# Swapping side chains in a nanobody against a bacterial HEPN domain-containing protein

The target was a bacterial HEPN domain-containing protein, possibly a single domain of a larger chain. Its site was a largely helical surface bordered by loops, with a mixture of charged, aromatic and small side chains. The binder was a 114-residue nanobody, with three variable loops (CDR1, CDR2 and CDR3) on a supporting framework. All structures were computed, and every statement about binding is a prediction from a modeled interface, not a measurement.

Target sequence: MYLEDLCFDAQQAAEKALKALCIERGIEFPYVHDLARLITLLQDEGQPVPDEVTEAGRLTRYAVFTRYPGLDDPVTEEDHNRAVSIAERVVEWVEDRLDAGGGTPDS

Starting nanobody: QVQLQESGGGLVQAGGSLRLSCAASGSDISNNIMGWYRQAPGKQREFVAISSVNFPDYAGSVKGRFTISRDNAKNTVYLQMNSLEPEDTAVYYCNVLEGDPLYWGQGTQVTVSA

Structure prediction before any mutation:
């Protein structure tokens, strides 16, 4: 099992979710992989972002990892578990924001 | 084209400080992930610090002693290195993730004498 690839997948999931929210809100963003930058864009446009979602900034290093393997310290299983947990919270938060715009009680 | 130029390296006694600079052109650093890496003789290039908006991160060996920062108006990223130890001796490189490729600077030598 390649934990570095799984952490990259977690980063990508969070990136896609944040970009989807930006698109839904009409917020233009440059071609970026910095999740904290995407969060800052949302905040600048008036979207409060909970602290647990701002933790997505910690995933940004994994966007670099796949470009130059061997640069970072080895990824541990605990690193992977944290990355997945953060990504899940980001995705859930984004889905809730998208549903709040027009969702049903069961969404 | 993306180009990076490091500066600020030199010879310093243990316990001293240096500030490295990395000036970028062809990339707007306010939108991009930038980092500092180092390579000591006979070792692999290793991570030192990464600059994400509001979420700087550091290698364990430098945490508390090194600080990465940005000046977006000068399109420059910095590495403030305090409490330097001989083990910090290396060539320090900055990089930027511009889209998908990583771009690297040429490096600046830091030498910490006992």
């Amino acid at each position: 099992m390649y934990l570095e690839d799984l952490c990259f997948d977690a980063q990508q999931a969070a990136e896609k979710a944040l970009k989807a929210l930006c698109i839904e809100r009409g917020i233009e963003f440059p071609y970026v992989h910095d999740l904290a930058r995407l969060i800052t864009l949302l905040q600048d446009e008036g979207q409060p972002v909970p602290d647990e979602v701002t933790e997505a900034g910690r995933l940004t290093r994994y966007a670099v990892f796949t470009r130059y393997p061997g640069l970072d310290d080895p990824v541990t299983e605990e690193d992977h578990n944290r990355a997945v947990s953060i990504a899940e919270r980001v995705v859930e938060w984004v889905e809730d924001r998208l549903d709040a715009g027009g969702g049903t009680p069961d969404s | 084209q993306v180009q990076l130029q490091e500066s600020g390296g030199g010879l310093v006694q243990a316990g001293g400080s240096l500030r490295l600079s990395c000036a970028a052109s062809g990339s707007d650093i306010s939108n991009n992930i930038m980092g500092w890496y180092r390579q000591a003789p006979g070792k692999q290039r290793e991570f030192v610090a990464i600059s994400s908006v509001n979420f700087p991160d550091y290698a364990g060996s430098v945490k508390g002693r090194f600080t990465i920062s940005r000046d977006n108006a000068k399109n420059t990223v910095y590495l403030q290195m305090n409490s330097l130890e001989p083990e910090d001796t290396a060539v320090y490189y900055c990089n930027v993730l511009e889209g998908d490729p990583l771009y690297w600077g040429q490096g600046t030598q830091v030498t910490v004498s006992a």

Residues are numbered sequentially along each chain, not by an antibody scheme. Each candidate was made from the working design, the best so far, and compared with it. The starting nanobody was the first working design.

1. L97F+D100S, both in CDR3, decreased predicted affinity. The binder's Leu97 had rested against target His33 and Arg67, while its Asp100 had formed a salt bridge with Arg67 and hydrogen-bonded to target Tyr31. Serine cannot supply that charge pairing, and phenylalanine needs more room than leucine. Either could have mattered, but the candidate could not be placed reliably on the target.

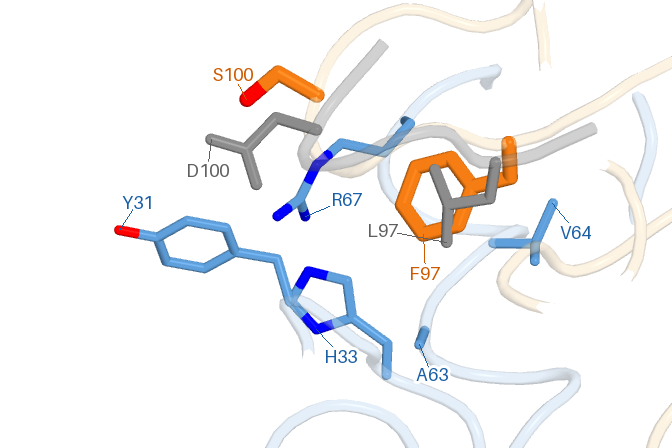
L97F+D100S near target Tyr31, His33 and Arg67, with old side chains in gray, new ones in orange and target residues in blue. Only one of the repeated predictions is pictured each time, with dashes for its possible hydrogen bonds; the text counts only contacts that most of the models share.

2. N54G+L97W was predicted to bind more weakly. The binder's Asn54, in CDR2, had only grazed target Thr40, so glycine sacrificed little contact, although it may have loosened the loop. Tryptophan added considerable bulk where Leu97 had met target His33 and Arg67. No dependable model of the complex emerged to separate these effects.

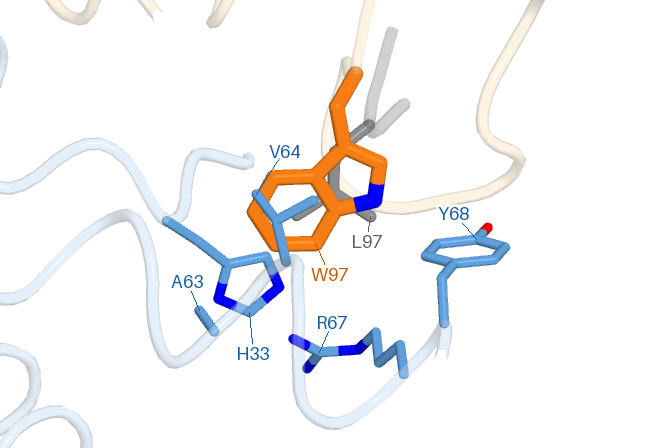
L97W beside target His33, Ala63, Val64, Arg67 and Tyr68.

3. S52T+L102N was predicted to be harmful. In CDR2, Thr52 kept the serine's contact with target Thr60 but not its hydrogen bond to target Asp34. In CDR3, Leu102 had lain against target Val64 and Tyr68, whereas polar Asn102 found no lasting partner. The binder's Asp100 also lost its salt bridge, suggesting a wider disturbance of CDR3.

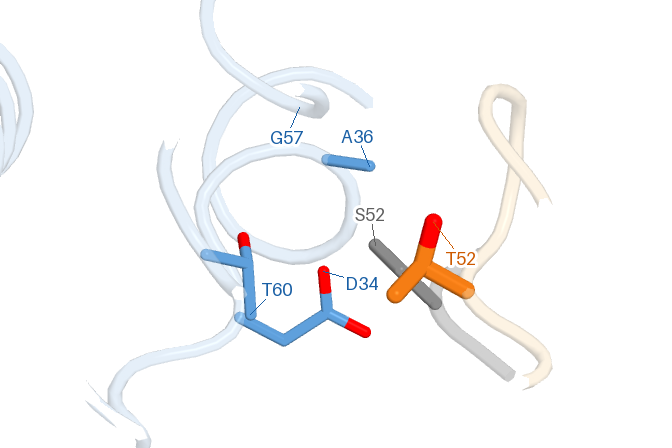
S52T with target Asp34, Ala36, Gly57 and Thr60.

4. I33F+F55K gave a poorer predicted binder. Ile33, in CDR1, had fitted against target His33, Asp34, Thr60 and Val64, and Phe55, in CDR2, had covered the target helix from Thr54 to Arg58. A rigid ring may have crowded the first spot, and lysine would have brought positive charge near target Arg58. Both explanations remained tentative because the binding arrangement was unresolved.

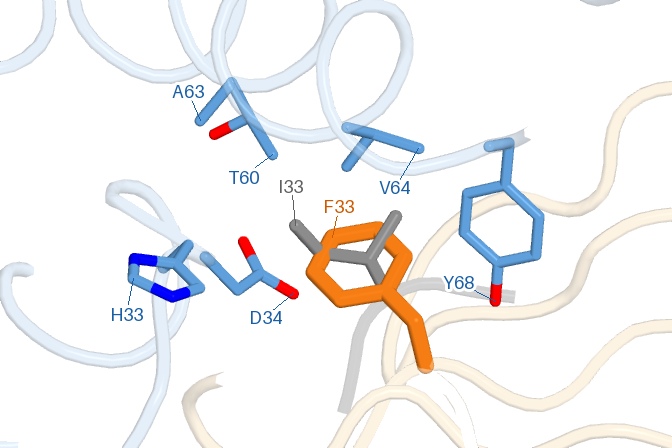
I33F among target His33, Asp34, Thr60 and Val64.

5. I50V+F55L left predicted affinity essentially unchanged. Both swaps shortened hydrophobic side chains in CDR2. Val50 still touched target Arg61, while Leu55 retained only target Arg58 from the phenylalanine's broader patch. The binder's Ser52 lost its hydrogen bond to target Asp34, but framework Arg45 and Phe47 gained backbone hydrogen bonds with target Asp72. Gains and losses may have canceled, and the starting nanobody remained the working design.

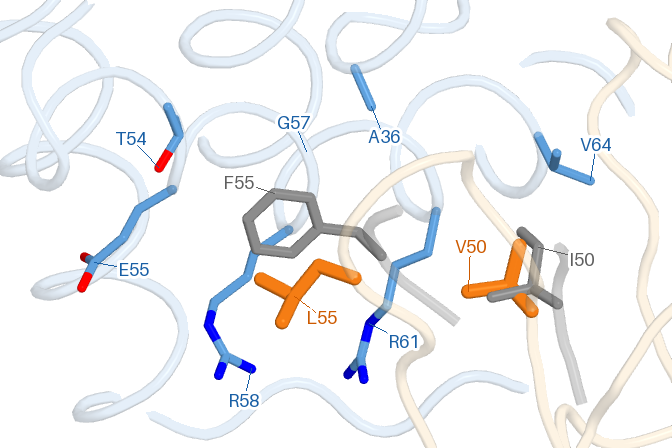
I50V+F55L facing target Thr54, Gly57, Arg58 and Arg61.

6. With F55S+D57E, predicted affinity decreased. Serine removed the CDR2 ring that had covered target Gly57 and Arg58. Glutamate preserved the charge with which the binder's Asp57 had paired with target Arg61, but placed it on a longer arm. The model gave no trustworthy placement, so neither swap could be blamed individually.

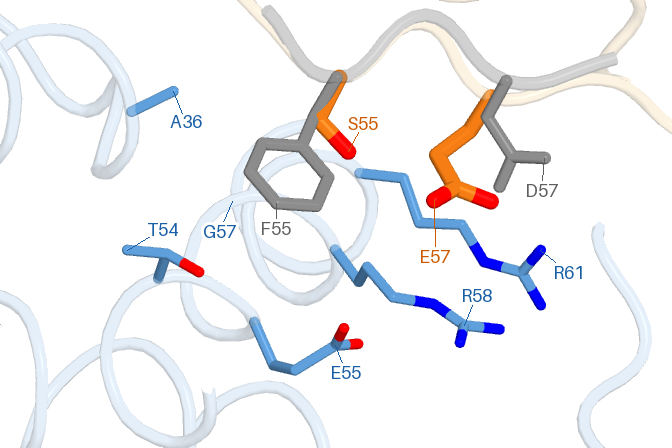
F55S+D57E near target Thr54, Gly57, Arg58 and Arg61.

7. N31T, in CDR1, increased predicted affinity. Asn31 had touched target Pro30 and Val32 and hydrogen-bonded to target Arg37, whereas Thr31 only brushed Val32 and Arg37. Local contacts therefore did not explain the gain. Framework Arg45 and Phe47 acquired backbone hydrogen bonds with target Asp72, suggesting that the nanobody sat differently, although the same bonds had brought no net benefit in candidate 5. This became the working design.

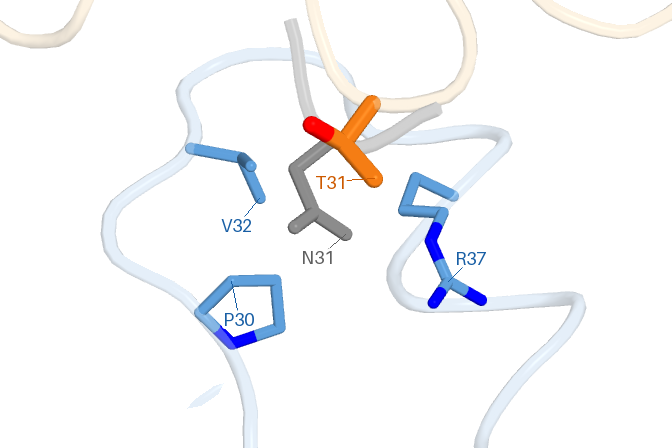
N31T next to target Pro30, Val32 and Arg37.

8. P56E+L97W was a poorer predicted binder than the working design. Neither proline nor glutamate at CDR2 position 56 held a steady contact. Trp97 kept the leucine's contacts with target His33 and Ala63 but exchanged Arg67 for Val64. Meanwhile the binder's Ile33 lost target His33, and its Val53 lost a backbone hydrogen bond to target Asp34. The large ring may have been accommodated at its neighbors' expense.

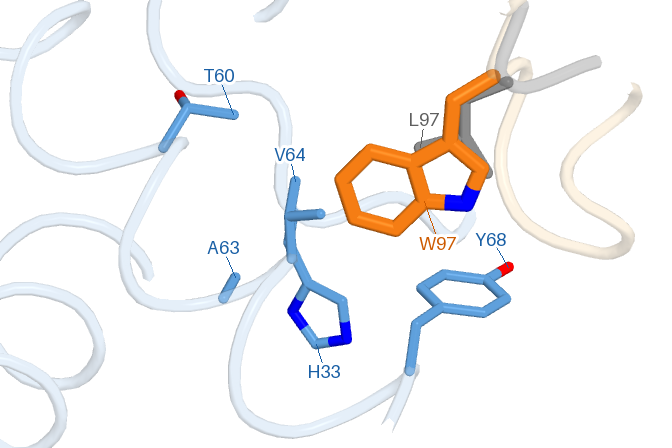
L97W with target His33, Thr60, Ala63, Val64 and Tyr68, the old binder overlaid on the new pose.

9. I33V+P56E was predicted to bind more tightly. In CDR1, the shorter Val33 kept target Asp34 but gave up target His33 and Thr60. In CDR2, Glu56 made a backbone hydrogen bond to target Arg58, and neighboring Asp57 gained a salt bridge with target Arg82. Replacing proline frees the backbone and adds an amide hydrogen, which may have helped the loop settle against these arginines. The swaps were not separated, and both were carried forward.

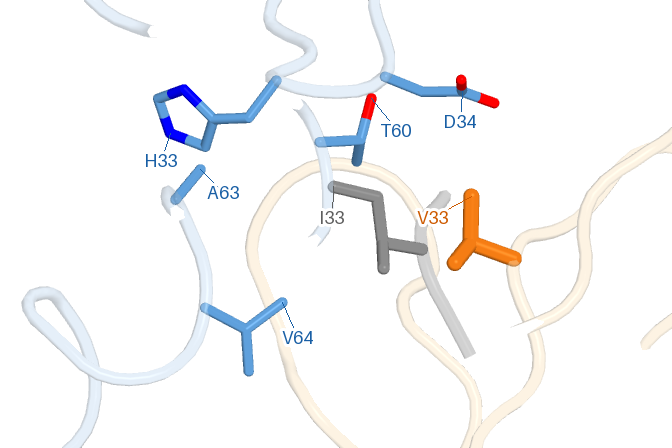
I33V alongside target His33, Asp34 and Thr60.

10. F55Q+L97W increased predicted affinity. Gln55 still covered target Gly57 and Arg58 and added a hydrogen bond to the arginine. Leu97 by then touched only target Tyr68, but Trp97 spread across target His33, Thr60, Ala63, Val64, Arg67 and Tyr68, and hydrogen-bonded to the tyrosine. An indole offers both a broad nonpolar face and a hydrogen-bond donor. Tryptophan had fared worse in candidates 2 and 8, both with binder Ile33, so Val33 may have made room for it, though Gln55 could also have contributed. The pair joined the working design.

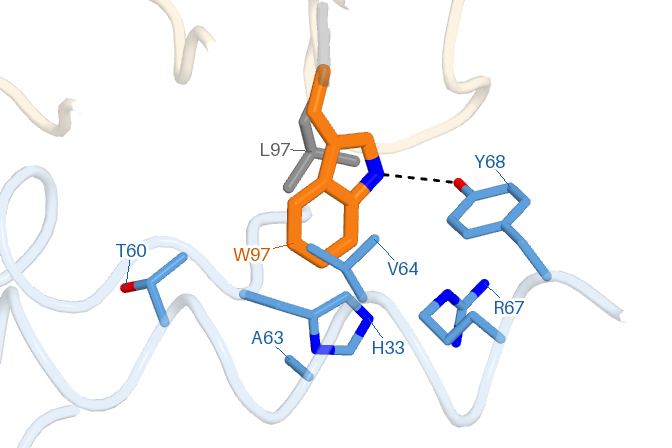
L97W amid target His33, Thr60, Ala63, Val64, Arg67 and Tyr68.

11. D57N+G99E sharply decreased predicted affinity. The binder's Asp57 had formed salt bridges with target Arg61 and Arg82, which the similarly shaped but neutral asparagine could not do. Gly99, in CDR3, had lain lightly against target Tyr31 and His33, and glutamate added bulk and charge there. Lost charge pairing was a plausible cause, but the complex could not be modeled with confidence.

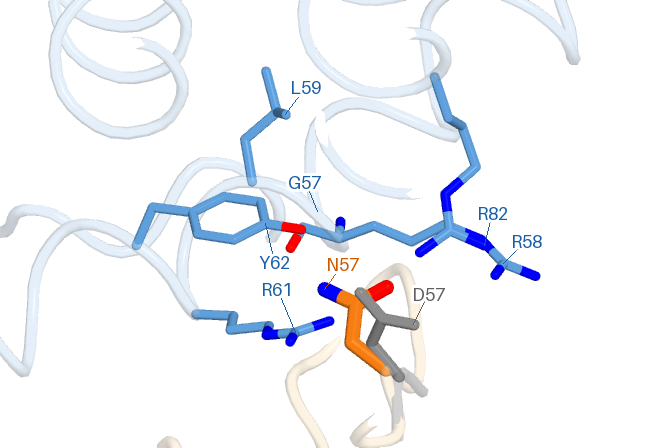
D57N near target Arg58, Arg61 and Arg82, the variant overlaid on the earlier design's pose.

12. M34A+W97F was predicted to be harmful. CDR1 position 34 made no steady target contact with either side chain. Phe97 held only target Thr60 and Val64 from the tryptophan's patch and could not hydrogen-bond to target Tyr68. A smaller aromatic ring thus seemed an incomplete substitute, although losing methionine may also have altered the nanobody's internal packing.

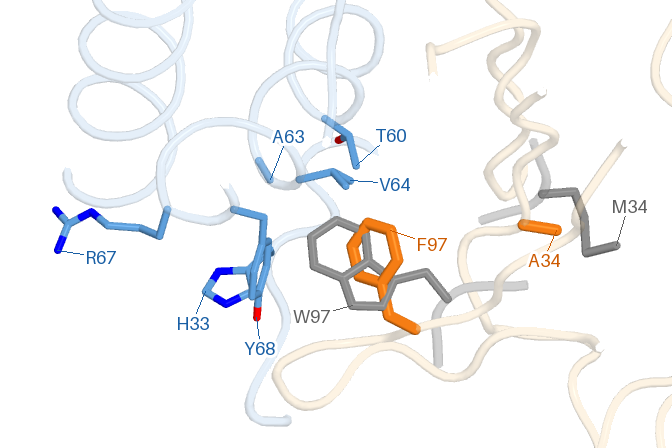
M34A+W97F, with target His33, Thr60, Val64, Arg67 and Tyr68.

13. S52Y+D57R, both in CDR2, was predicted to bind far more weakly. Tyrosine put a large ring where the small Ser52 had hydrogen-bonded to target Asp34. Arginine reversed the charge that had attracted target Arg61 and Arg82. Crowding and repulsion were both likely, but no credible pose was available to confirm either.

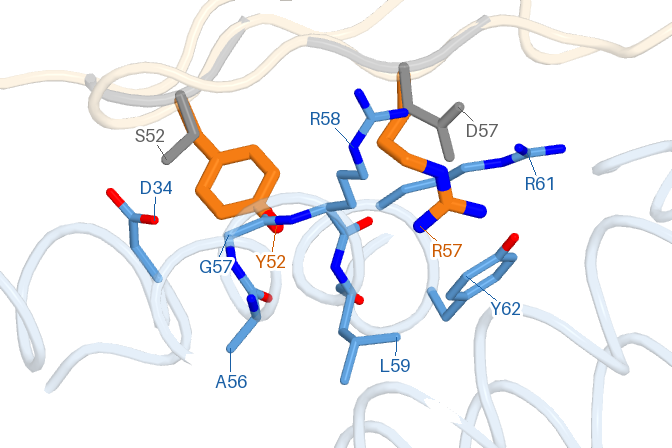
S52Y+D57R near target Asp34, Arg58 and Arg61, the variant overlaid on the earlier design's pose.

14. N54V+Q55A, adjacent swaps in CDR2, gave a better predicted binder. Asn54 had lacked a steady partner, whereas Val54 nestled against target Ala36, Ile39 and Thr54, a largely nonpolar patch suited to a branched hydrocarbon. Ala55 gave up the glutamine's hydrogen bond but stayed against target Gly57 and Arg58. The new hydrophobic contact probably outweighed that loss, perhaps helped by the smaller neighbor. Both swaps entered the working design.

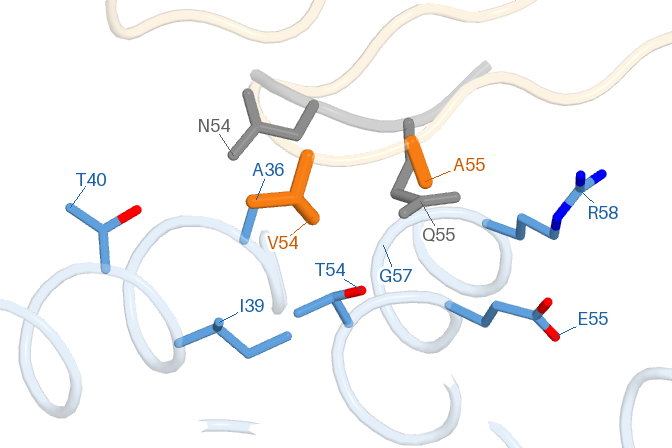
N54V+Q55A against target Ala36, Ile39, Thr54, Gly57 and Arg58.

15. V53A+Y58P caused a large decrease in predicted affinity. Within CDR2, position 53 only skimmed target Ala36 before and after. Tyr58, however, had made a backbone hydrogen bond to target Arg61, which Pro58 did not retain. Proline lacks an amide hydrogen and restricts the backbone, so it may have distorted this segment. Framework Arg45 also lost its backbone bond with target Asp72.

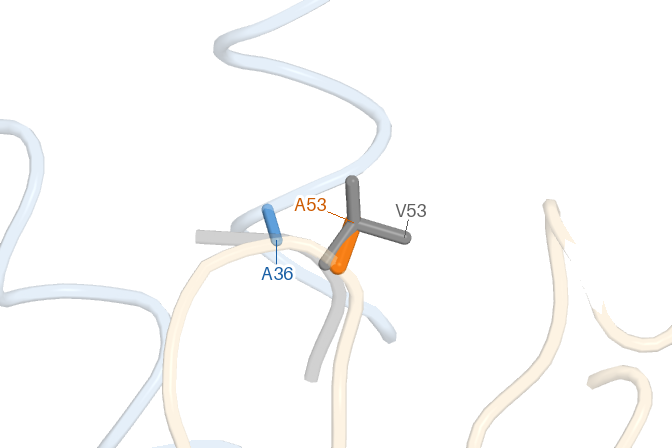
V53A beside target Ala36.

16. V33I+P101I was a much poorer predicted binder. In CDR1, Ile33 touched target Asp34 and Thr60 just as valine had. In CDR3, Ile101 lost the proline's faint contact with target Tyr68. More tellingly, the binder's Trp97 lost target Thr60 and Ala63. This fitted the idea that isoleucine at 33 competed with the tryptophan for space, although removing proline could also have reshaped CDR3.

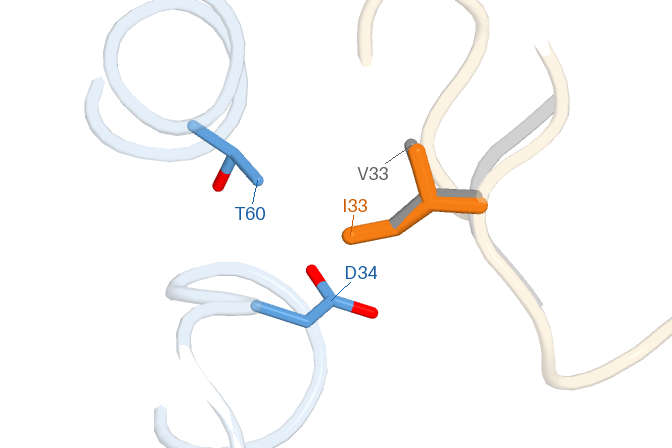
V33I with target Asp34 and Thr60.

17. A55V+G99R decreased predicted affinity. Val55 met the same target residues as alanine, Gly57 and Arg58, but neighboring Val54 lost target Ala36 and Thr54, and the binder's Asp57 lost its packing against Arg58. The branched side chain may have nudged CDR2 away from the surface. In CDR3, Arg99 added positive charge but only grazed target Tyr31, where glycine had made no steady contact.

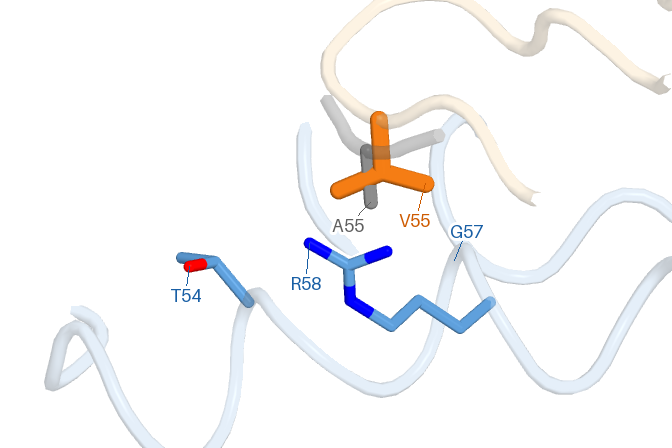
A55V next to target Thr54, Gly57 and Arg58.

18. A59E, at the end of CDR2, was predicted to be harmless, with no clear gain. Ala59 had been in marginal contact with target Arg61 and Pro74. Glu59 lay against Pro74, as did framework Glu46, but the new carboxylate formed no salt bridge. Extra contact at this edge apparently added little, and the swap was not kept.

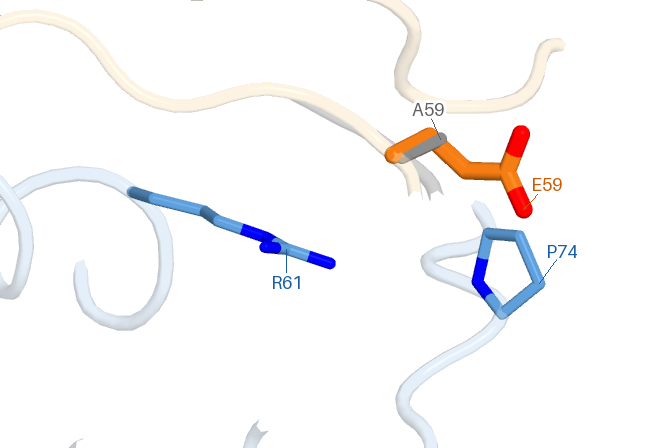
A59E near target Arg61 and Pro74.

19. V33I+W97A was predicted to bind much more weakly. Alanine removed the CDR3 indole that had spanned the target surface from His33 to Tyr68. Isoleucine added only a little bulk where Val33 had met target Asp34 and Thr60, and was unlikely to fill the gap. No reliable pose was found, consistent with the interface having come to depend on Trp97.

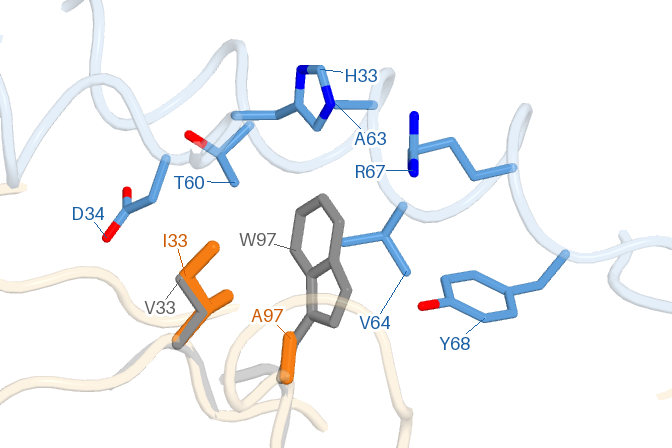
V33I+W97A near target His33, Asp34, Thr60 and Tyr68, the variant overlaid on the earlier design's pose.

The best design overall was candidate 14, which carried N31T+I33V+N54V+F55A+P56E+L97W relative to the starting nanobody. It was a far better predicted binder than the start, and its interface was modeled with confidence.

Final nanobody: QVQLQESGGGLVQAGGSLRLSCAASGSDISTNVMGWYRQAPGKQREFVAISSVVAEDYAGSVKGRFTISRDNAKNTVYLQMNSLEPEDTAVYYCNVWEGDPLYWGQGTQVTVSA

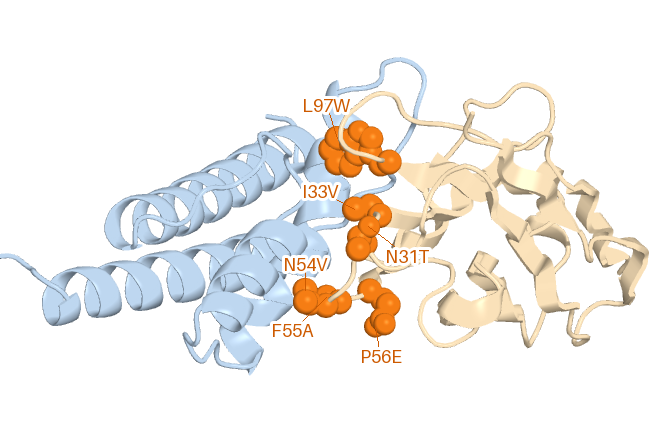
The final complex, with the target in pale blue, the binder in pale orange and side chains that differ from the start as orange spheres.

For this target, the predictions favored tryptophan at binder position 97, covering target His33, Thr60, Ala63, Val64, Arg67 and Tyr68, together with a compact valine at binder position 33. They favored a small hydrophobic side chain at 54 for target Ala36, Ile39 and Thr54, with alanine beside it at 55, and aspartate at 57 to pair with target Arg58 and Arg61. Threonine at 31 was the only isolated swap predicted to help. Glutamate at 56 was retained, though its own contribution was uncertain.

Supporting contacts came from the binder's Asp100, paired with target Arg67, its Leu102 against target Val64 and Tyr68, and its Tyr58 backbone at target Arg61. Framework Arg45 and Phe47 held the backbone of target Asp72.

The predictions disfavored shrinking Trp97, enlarging positions 33 or 52, removing or reversing the charge at 57, and putting proline at 58. Candidates with a charged residue at 99, or a neutral polar one at 100 or 102, also fared worse. These warnings came from paired swaps, so they apply most securely to the combinations tried.